Designing a minibinder against the bS18 alanine acetyltransferase

The target is [ribosomal protein bS18]-alanine N-acetyltransferase from Gammaproteobacteria, or possibly one domain of it. The site consists mostly of strands and loops, with a mix of aromatic, aliphatic and charged side chains.

Target sequence: MLSTRQAKVADLPTIVANEQAAYPFPWSEAMLRDSLSSQYLFWAVCSAEQQLVGHLIAQPVLDECHLLNVCLHPKVQGNGYGRALLEQWLQWSQSAGCTHLWLEVRQSNIVAERLYRSLGFQRQALRKNYYQAGPLREDGWVMSKHLDAVI

Starting binder, 63 residues: MNEEVEKVLEQIEIAMERIRNPRPIDGGPASPYDLSDEDFNKPFAKKEKRYFKILEKAIKEAQ

Computed backbone of the complex, before any changes:
Amino acid sequence: MLSTRQAKVADLPTIVANEQAAYPFPWSEAMLRDSLSSQYLFWAVCSAEQQLVGHLIAQPVLDECHLLNVCLHPKVQGNGYGRALLEQWLQWSQSAGCTHLWLEVRQSNIVAERLYRSLGFQRQALRKNYYQAGPLREDGWVMSKHLDAVI
Amino acid sequence: MNEEVEKVLEQIEIAMERIRNPRPIDGGPASPYDLSDEDFNKPFAKKEKRYFKILEKAIKEAQ
């Protein structure tokens, strides 16, 4: 069972470590630190023992919300927690008045794309050579989801 | 008296900066080649049109 709270500066060392454990091309500490500013939604994802095991970073703007980063430590992956975390973000976005959600995903990240599709995201565009892949670049899908307005 | 309009303009500028200088999920700067993709340009044009309609609404409500 995982819970979420607002990330804080003291979380950064663990957030950086989790990012490095989860991704071959992790966000830098500088990018993660910049995301603590007030324009971002930055959740720390904690275990029942209050160990920080993941994070979610998004940027609400106008009637949109942009998912920028989602991370779960490999030790907690494969338990449906990624889907549960994204469902919380969808509920938060709807409650915040967002009607359009956006994200980008590496073309090779088939697992993440399938998860986003199962949550109602659809491909909208291809960003050529968007992601670093060592000495090469990789294309990225732009995906979006529409949320009904809260009445 | 135009505080709501100024807030909407600031938000539009943030949204447009996301389009011009995207911040990819797994790091690395956007490639200039991405901006010439026809499929990418269609969603950008729709976003811009939506943003200006939101601005127009805010201006009317401030009058």

All structures and binding effects described here are computed, and none is measured. The starting design has no reliable predicted placement on the target. Each trial alters the running best, and its substitutions carry forward only if they improve on it.

What happens when binder Phe40, in the second helix, changes to Met? Predicted binding stays about the same. Met40 rests against target Arg127, where the start had no dependable contacts, but this brings no clear gain.

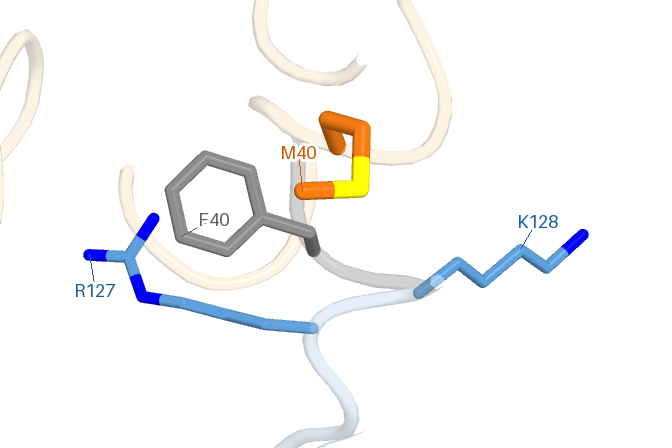
Phe40 to Met near target Arg127 and Lys128, with the old binder overlaid on the new pose, the old side chain gray, the new orange and the target blue. Here and below, any dashes link polar atoms that lie close in one sampled model; a bond that most other predictions lack is treated as absent in the text.

How does Tyr51 to Glu, further along that helix, fare? It is expected to hurt. An aromatic ring gives way to a negative charge, but neither design is placed reliably enough to reveal a cause.

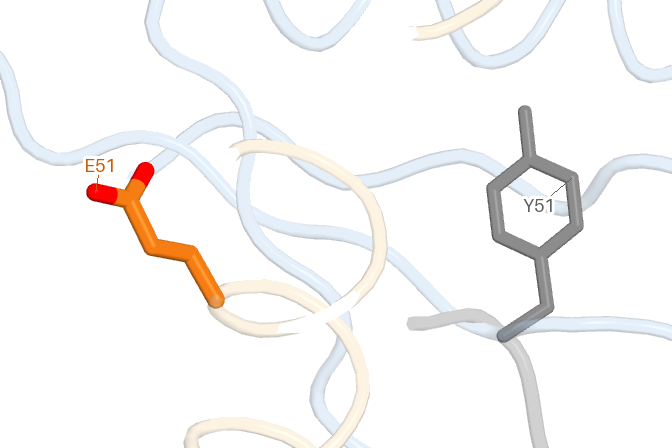
Tyr51 to Glu in overlay, with no target residue close enough to draw.

Does Phe40 to Leu make a difference? Little change is expected. The position stays hydrophobic, and the binder's placement stays uncertain.

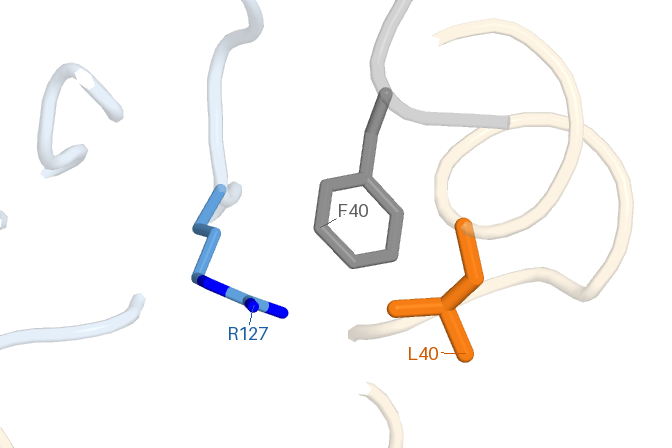
Phe40 to Leu in overlay, beside target Arg127.

What about Asp39 to Asn, next door? This is predicted to be neutral. Removing the charge while keeping the shape does not settle the binder.

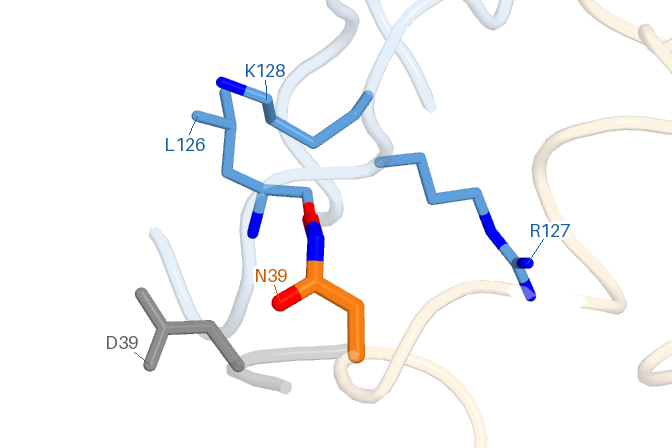
Asp39 to Asn in overlay, with target Leu126, Arg127 and Lys128.

What follows from Gln11 to Phe and Arg18 to Lys in the first helix, with Pro24 to Ala and Asp37 to Leu in the loop? Together they are expected to hurt. Without trustworthy contacts before or after, none can be singled out.

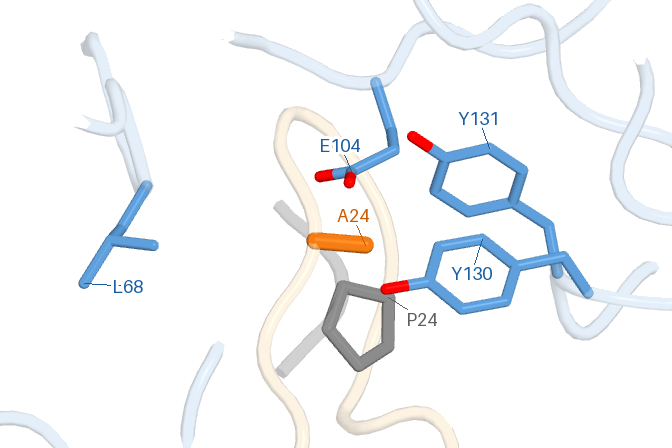
Pro24 to Ala, with target Leu68, Glu104, Tyr130 and Tyr131.

How do Gly27 to Tyr and Asp37 to Tyr in the loop combine with Arg50 to Gly and Tyr51 to Phe in the second helix? The set is expected to hurt. Glycine may destabilize the helix, but the placement remains unresolved and the cause is unknown.

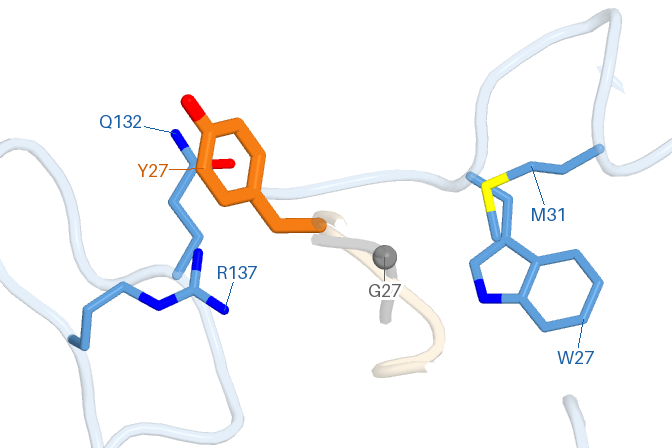
Gly27 to Tyr, with target Trp27, Met31, Gln132 and Arg137.

What does Arg18 to Lys do alone? It is expected to make little difference. The charge is preserved and the binder remains unsettled, which suggests that the earlier loss involved the accompanying substitutions.

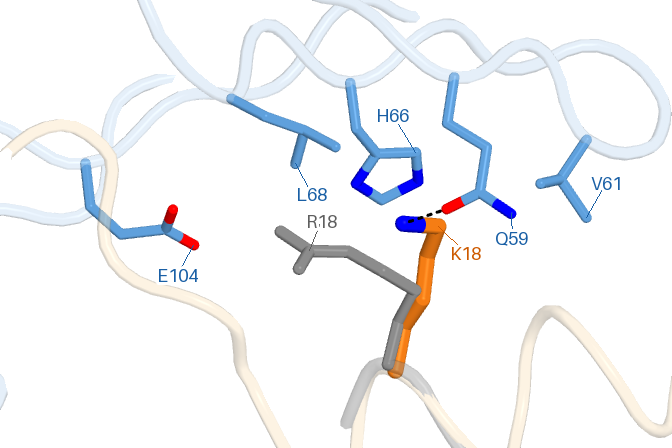
Arg18 to Lys, near target Gln59, His66 and Leu68.

And Ile19 to Glu, in the first helix? Predicted binding hardly moves. Since neither version docks reliably, this says little about what a bound design needs here.

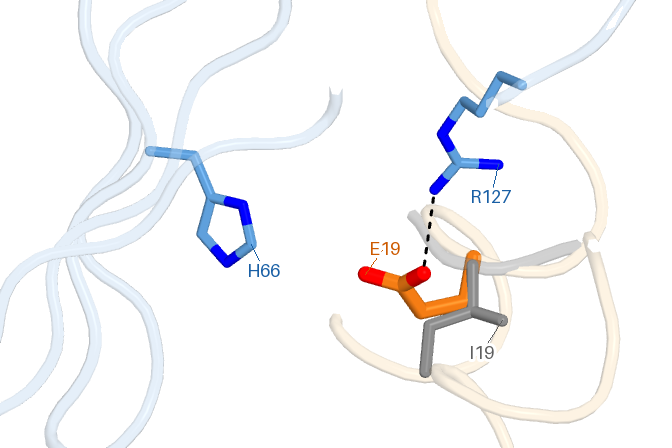
Ile19 to Glu, with target His66 and Arg127.

What comes of Glu6 to Lys in the first helix plus Arg23 to Tyr in the loop? The pair is expected to help and becomes the running best. The binder now has a defined placement, with a backbone hydrogen bond between its Tyr23 and target Tyr130. Lys6 makes no lasting contact, so the tyrosine is the likelier cause.

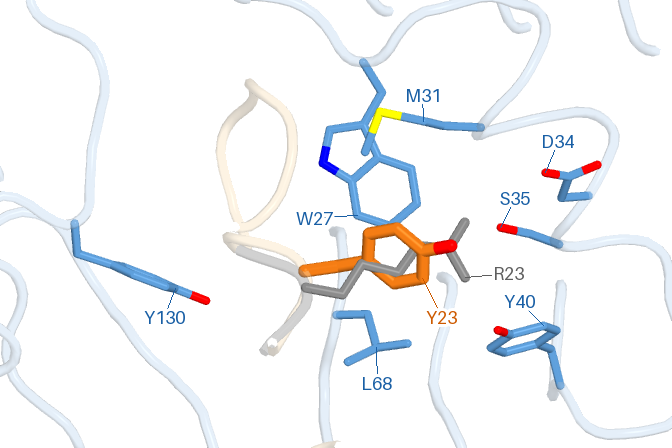
Arg23 to Tyr, near target Trp27, Met31 and Tyr130.

What if binder Tyr23 returns to Arg while Lys6 stays? The reversal is expected to hurt. The bond to target Tyr130 disappears along with the defined placement. This isolates the tyrosine's contribution, and suggests that a neutral ring suits the largely aromatic and hydrophobic surroundings better than a flexible cation.

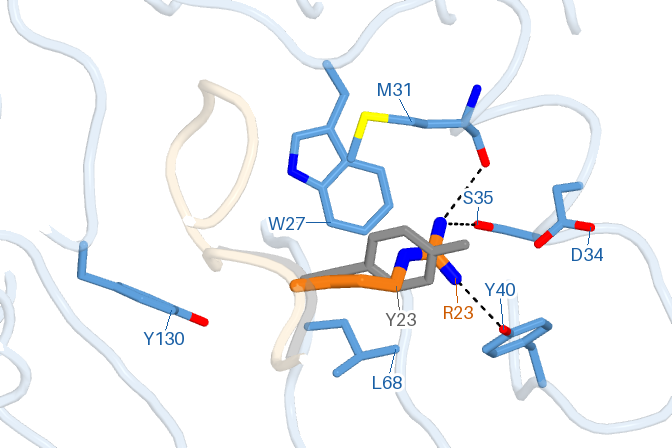
Tyr23 to Arg, near target Trp27, Tyr40 and Leu68.

Does Pro29 to Gln in the loop matter? No real change is expected. Proline has no stable contact, whereas glutamine brings a backbone hydrogen bond with target Arg137, so an added bond need not mean a better design.

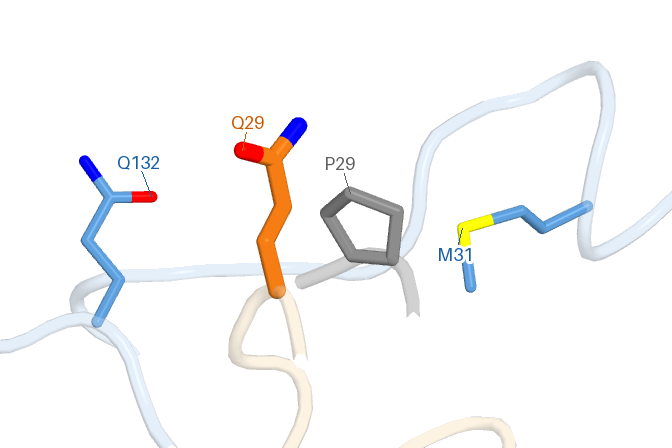
Pro29 to Gln, with target Met31 and Gln132.

How does the binder respond to Arg18 to Val with Ile19 to Gly? These are expected to hurt. Arg18 lay against target His66, and both positions made backbone hydrogen bonds with target Arg127. Afterward the placement is uncertain, perhaps because smaller residues that favor helices less loosen the end of the first helix.

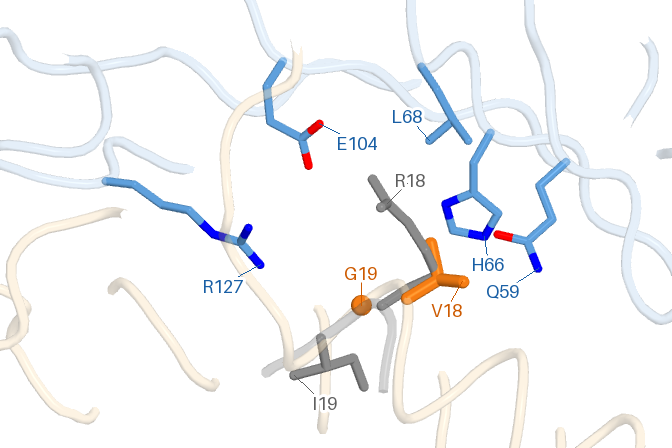
Arg18 to Val and Ile19 to Gly, near target His66, Leu68 and Arg127.

What is the effect of Pro43 to Leu in the second helix? It is expected to help and is carried forward. Proline touched target Gln124, while leucine reaches target Trp102 and Ala125, plausibly filling a hydrophobic patch and regularizing the helix. Binder Pro22, Lys47 and Arg50 gain contacts with target Glu104, Glu64 and Asp63, respectively, although binder Asp26 leaves target Tyr131 and binder Phe40 leaves target Arg127.

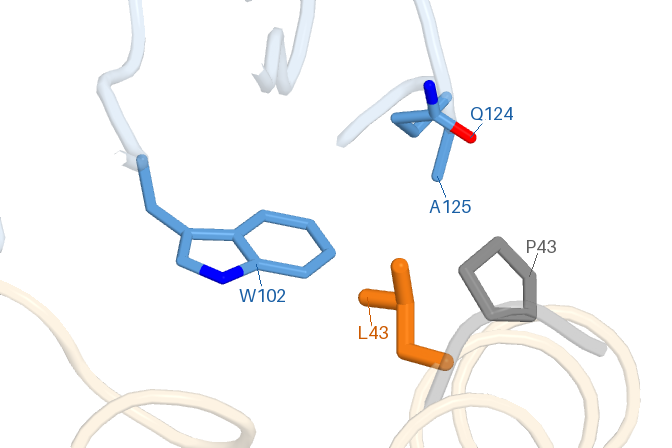
Pro43 to Leu, with target Trp102, Gln124 and Ala125.

Where does Gly27 to Asn in the loop lead? It is expected to help, giving a new running best. Glycine only grazed target Phe25, Pro26, Trp27 and Tyr131, and asparagine has no persistent partner, so local contacts do not explain the gain. The binder shifts, bringing its Tyr23 onto target Leu68, its Asp39 onto target Ala125 and its Asp34 into a salt bridge with target Arg127. Backbone bonds to target Arg127 and Tyr130 are lost, as is the tyrosine's contact with target Met31.

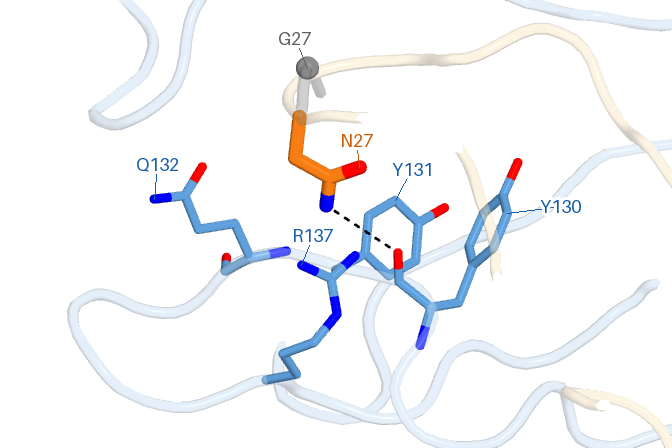
Gly27 to Asn in overlay, with target Tyr130, Tyr131, Gln132 and Arg137.

How do the loop substitutions Tyr23 to Lys and Ser31 to Ala fare? They are expected to hurt badly. The ring's packing against target Trp27, Tyr40 and Leu68 gives way to a hydrogen bond with that Tyr40. Position 31, previously free, just brushes target Arg137. The binder also loses its salt bridge to target Arg127, and new contacts with target Gln124 and Ala125 apparently do not compensate.

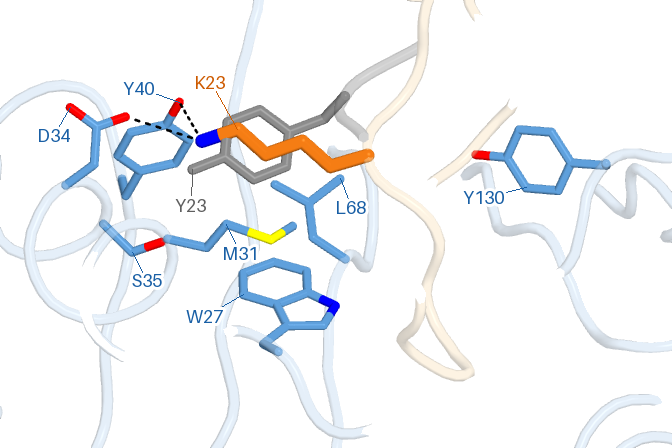
Tyr23 to Lys, near target Trp27, Tyr40 and Leu68.

What results from Lys7 to Glu in the first helix, Pro29 to Gln and Leu35 to Pro in the loop, and Lys47 to Ile in the second helix? The combination is expected to help, and all four are kept. Position 7 stays out of contact, position 29 grazes target Gln132 instead of Arg137, and position 35 lets go of target Arg127. Ile47 gives up lysine's salt bridge with target Glu64 but stays against target Trp102, a reasonable partner for a hydrophobic side chain.

The binder also moves, setting its Ala15, Arg18 and Ile19 against target Val61, Leu68 and His66, respectively. Its Pro22 and Asp34 release target Arg127, and its Tyr23 leaves target Leu68. Closer seating of the first helix may explain the gain, but no single substitution can take the credit.

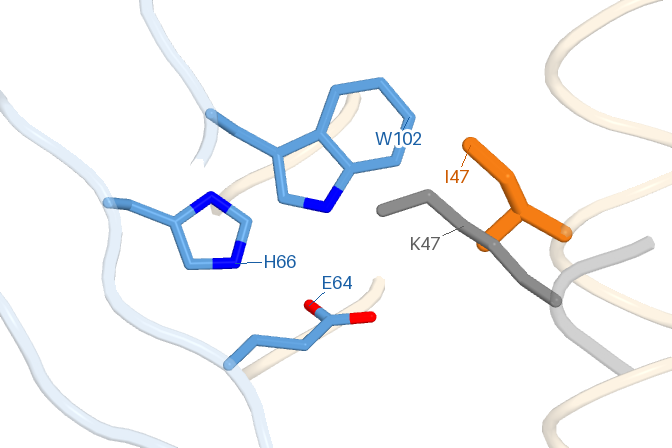
Lys47 to Ile, with target Glu64, His66 and Trp102.

What does Tyr23 to Lys do by itself in this setting? It is expected to hurt. Tyrosine lay against target Met31, while lysine touches target Trp27 and Met31, forms a salt bridge with target Asp34 and hydrogen bonds to target Tyr40. The cost of partly burying a flexible, charged side chain may outweigh these contacts, which would also fit the arginine result.

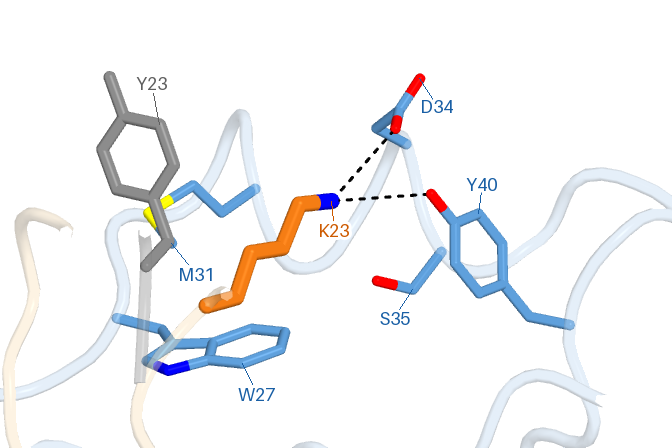
Tyr23 to Lys, near target Trp27, Met31, Asp34 and Tyr40.

How about Gln29 to Arg with Leu43 to Val? This pair is expected to hurt substantially. Position 29 trades a glancing contact with target Gln132 for packing against target Trp27, and binder Arg50 gains a hydrogen bond to target His100. Valine keeps target Gln124 and Ala125 but loses Trp102 and Val142. Its shorter reach is a plausible cause, though the arginine may share the blame.

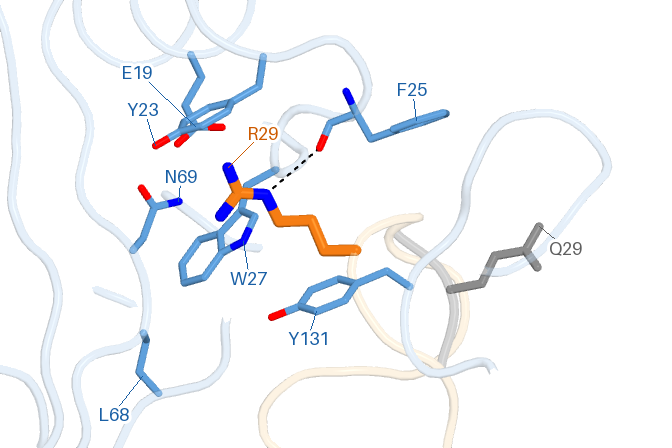
Gln29 to Arg in overlay, near target Phe25, Trp27 and Tyr131.

What happens with Tyr23 to Glu, Ser31 to Leu, Phe40 to Tyr and Arg50 to Asn? They are expected to hurt greatly, and the binder no longer docks reliably. Previously its Tyr23 met target Met31, its Ser31 hydrogen bonded to the backbone of target Tyr130, its Phe40 lay against target Arg127 and Val142, and its Arg50 formed salt bridges with target Asp63 and Glu64. Any of these losses could contribute.

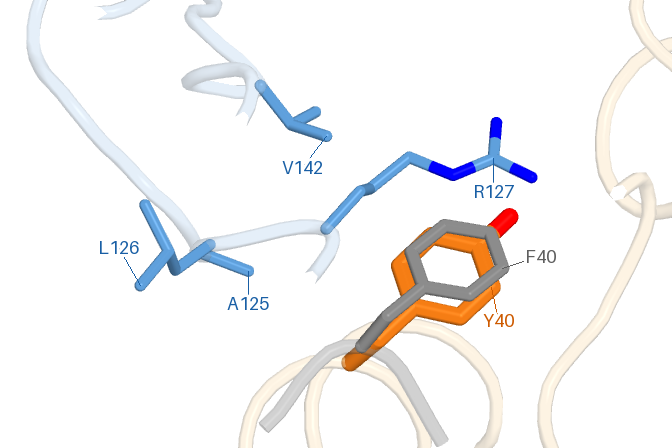
Phe40 to Tyr, with target Ala125, Leu126, Arg127 and Val142.

The best design overall carries Glu6 to Lys, Lys7 to Glu, Arg23 to Tyr, Gly27 to Asn, Pro29 to Gln, Leu35 to Pro, Pro43 to Leu and Lys47 to Ile. It has a confidently modelled interface and is predicted to bind far better than the start.

Final sequence: MNEEVKEVLEQIEIAMERIRNPYPIDNGQASPYDPSDEDFNKLFAKIEKRYFKILEKAIKEAQ

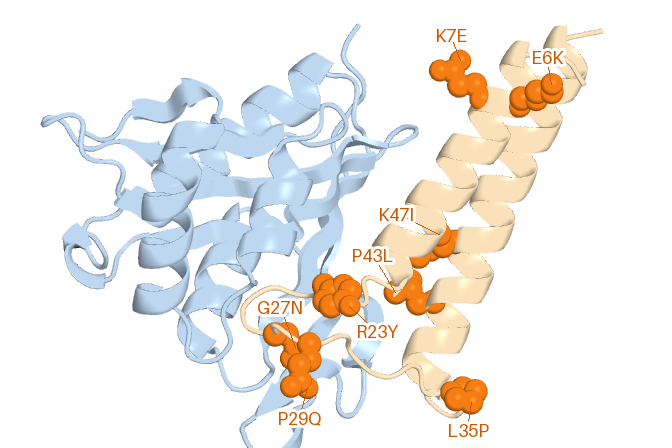
The final complex, with the target pale blue, the binder pale orange and side chains that differ from the start as orange spheres.

The predictions favor a binder whose helices rest on the target's strands while its loop meets the target's loops. The clearest preferences are tyrosine at binder position 23, asparagine at 27 and leucine at 43, where it reaches target Trp102 and Val142. In the final model, binder Asn27 bonds to the backbones of target Phe25 and Gln132, and binder Asp26 pairs with target Arg106.

With less direct support, they favor hydrophobic side chains at binder positions 15, 19, 40 and 47, a small polar serine at 31, arginine at 18 across target Gln59, His66 and Leu68, and arginine at 50 beside target Asp63 and Glu64. They disfavor a charge at binder position 23 and glutamate at 51, and combinations that shorten positions 18 and 19, 43 or 50 also fare worse.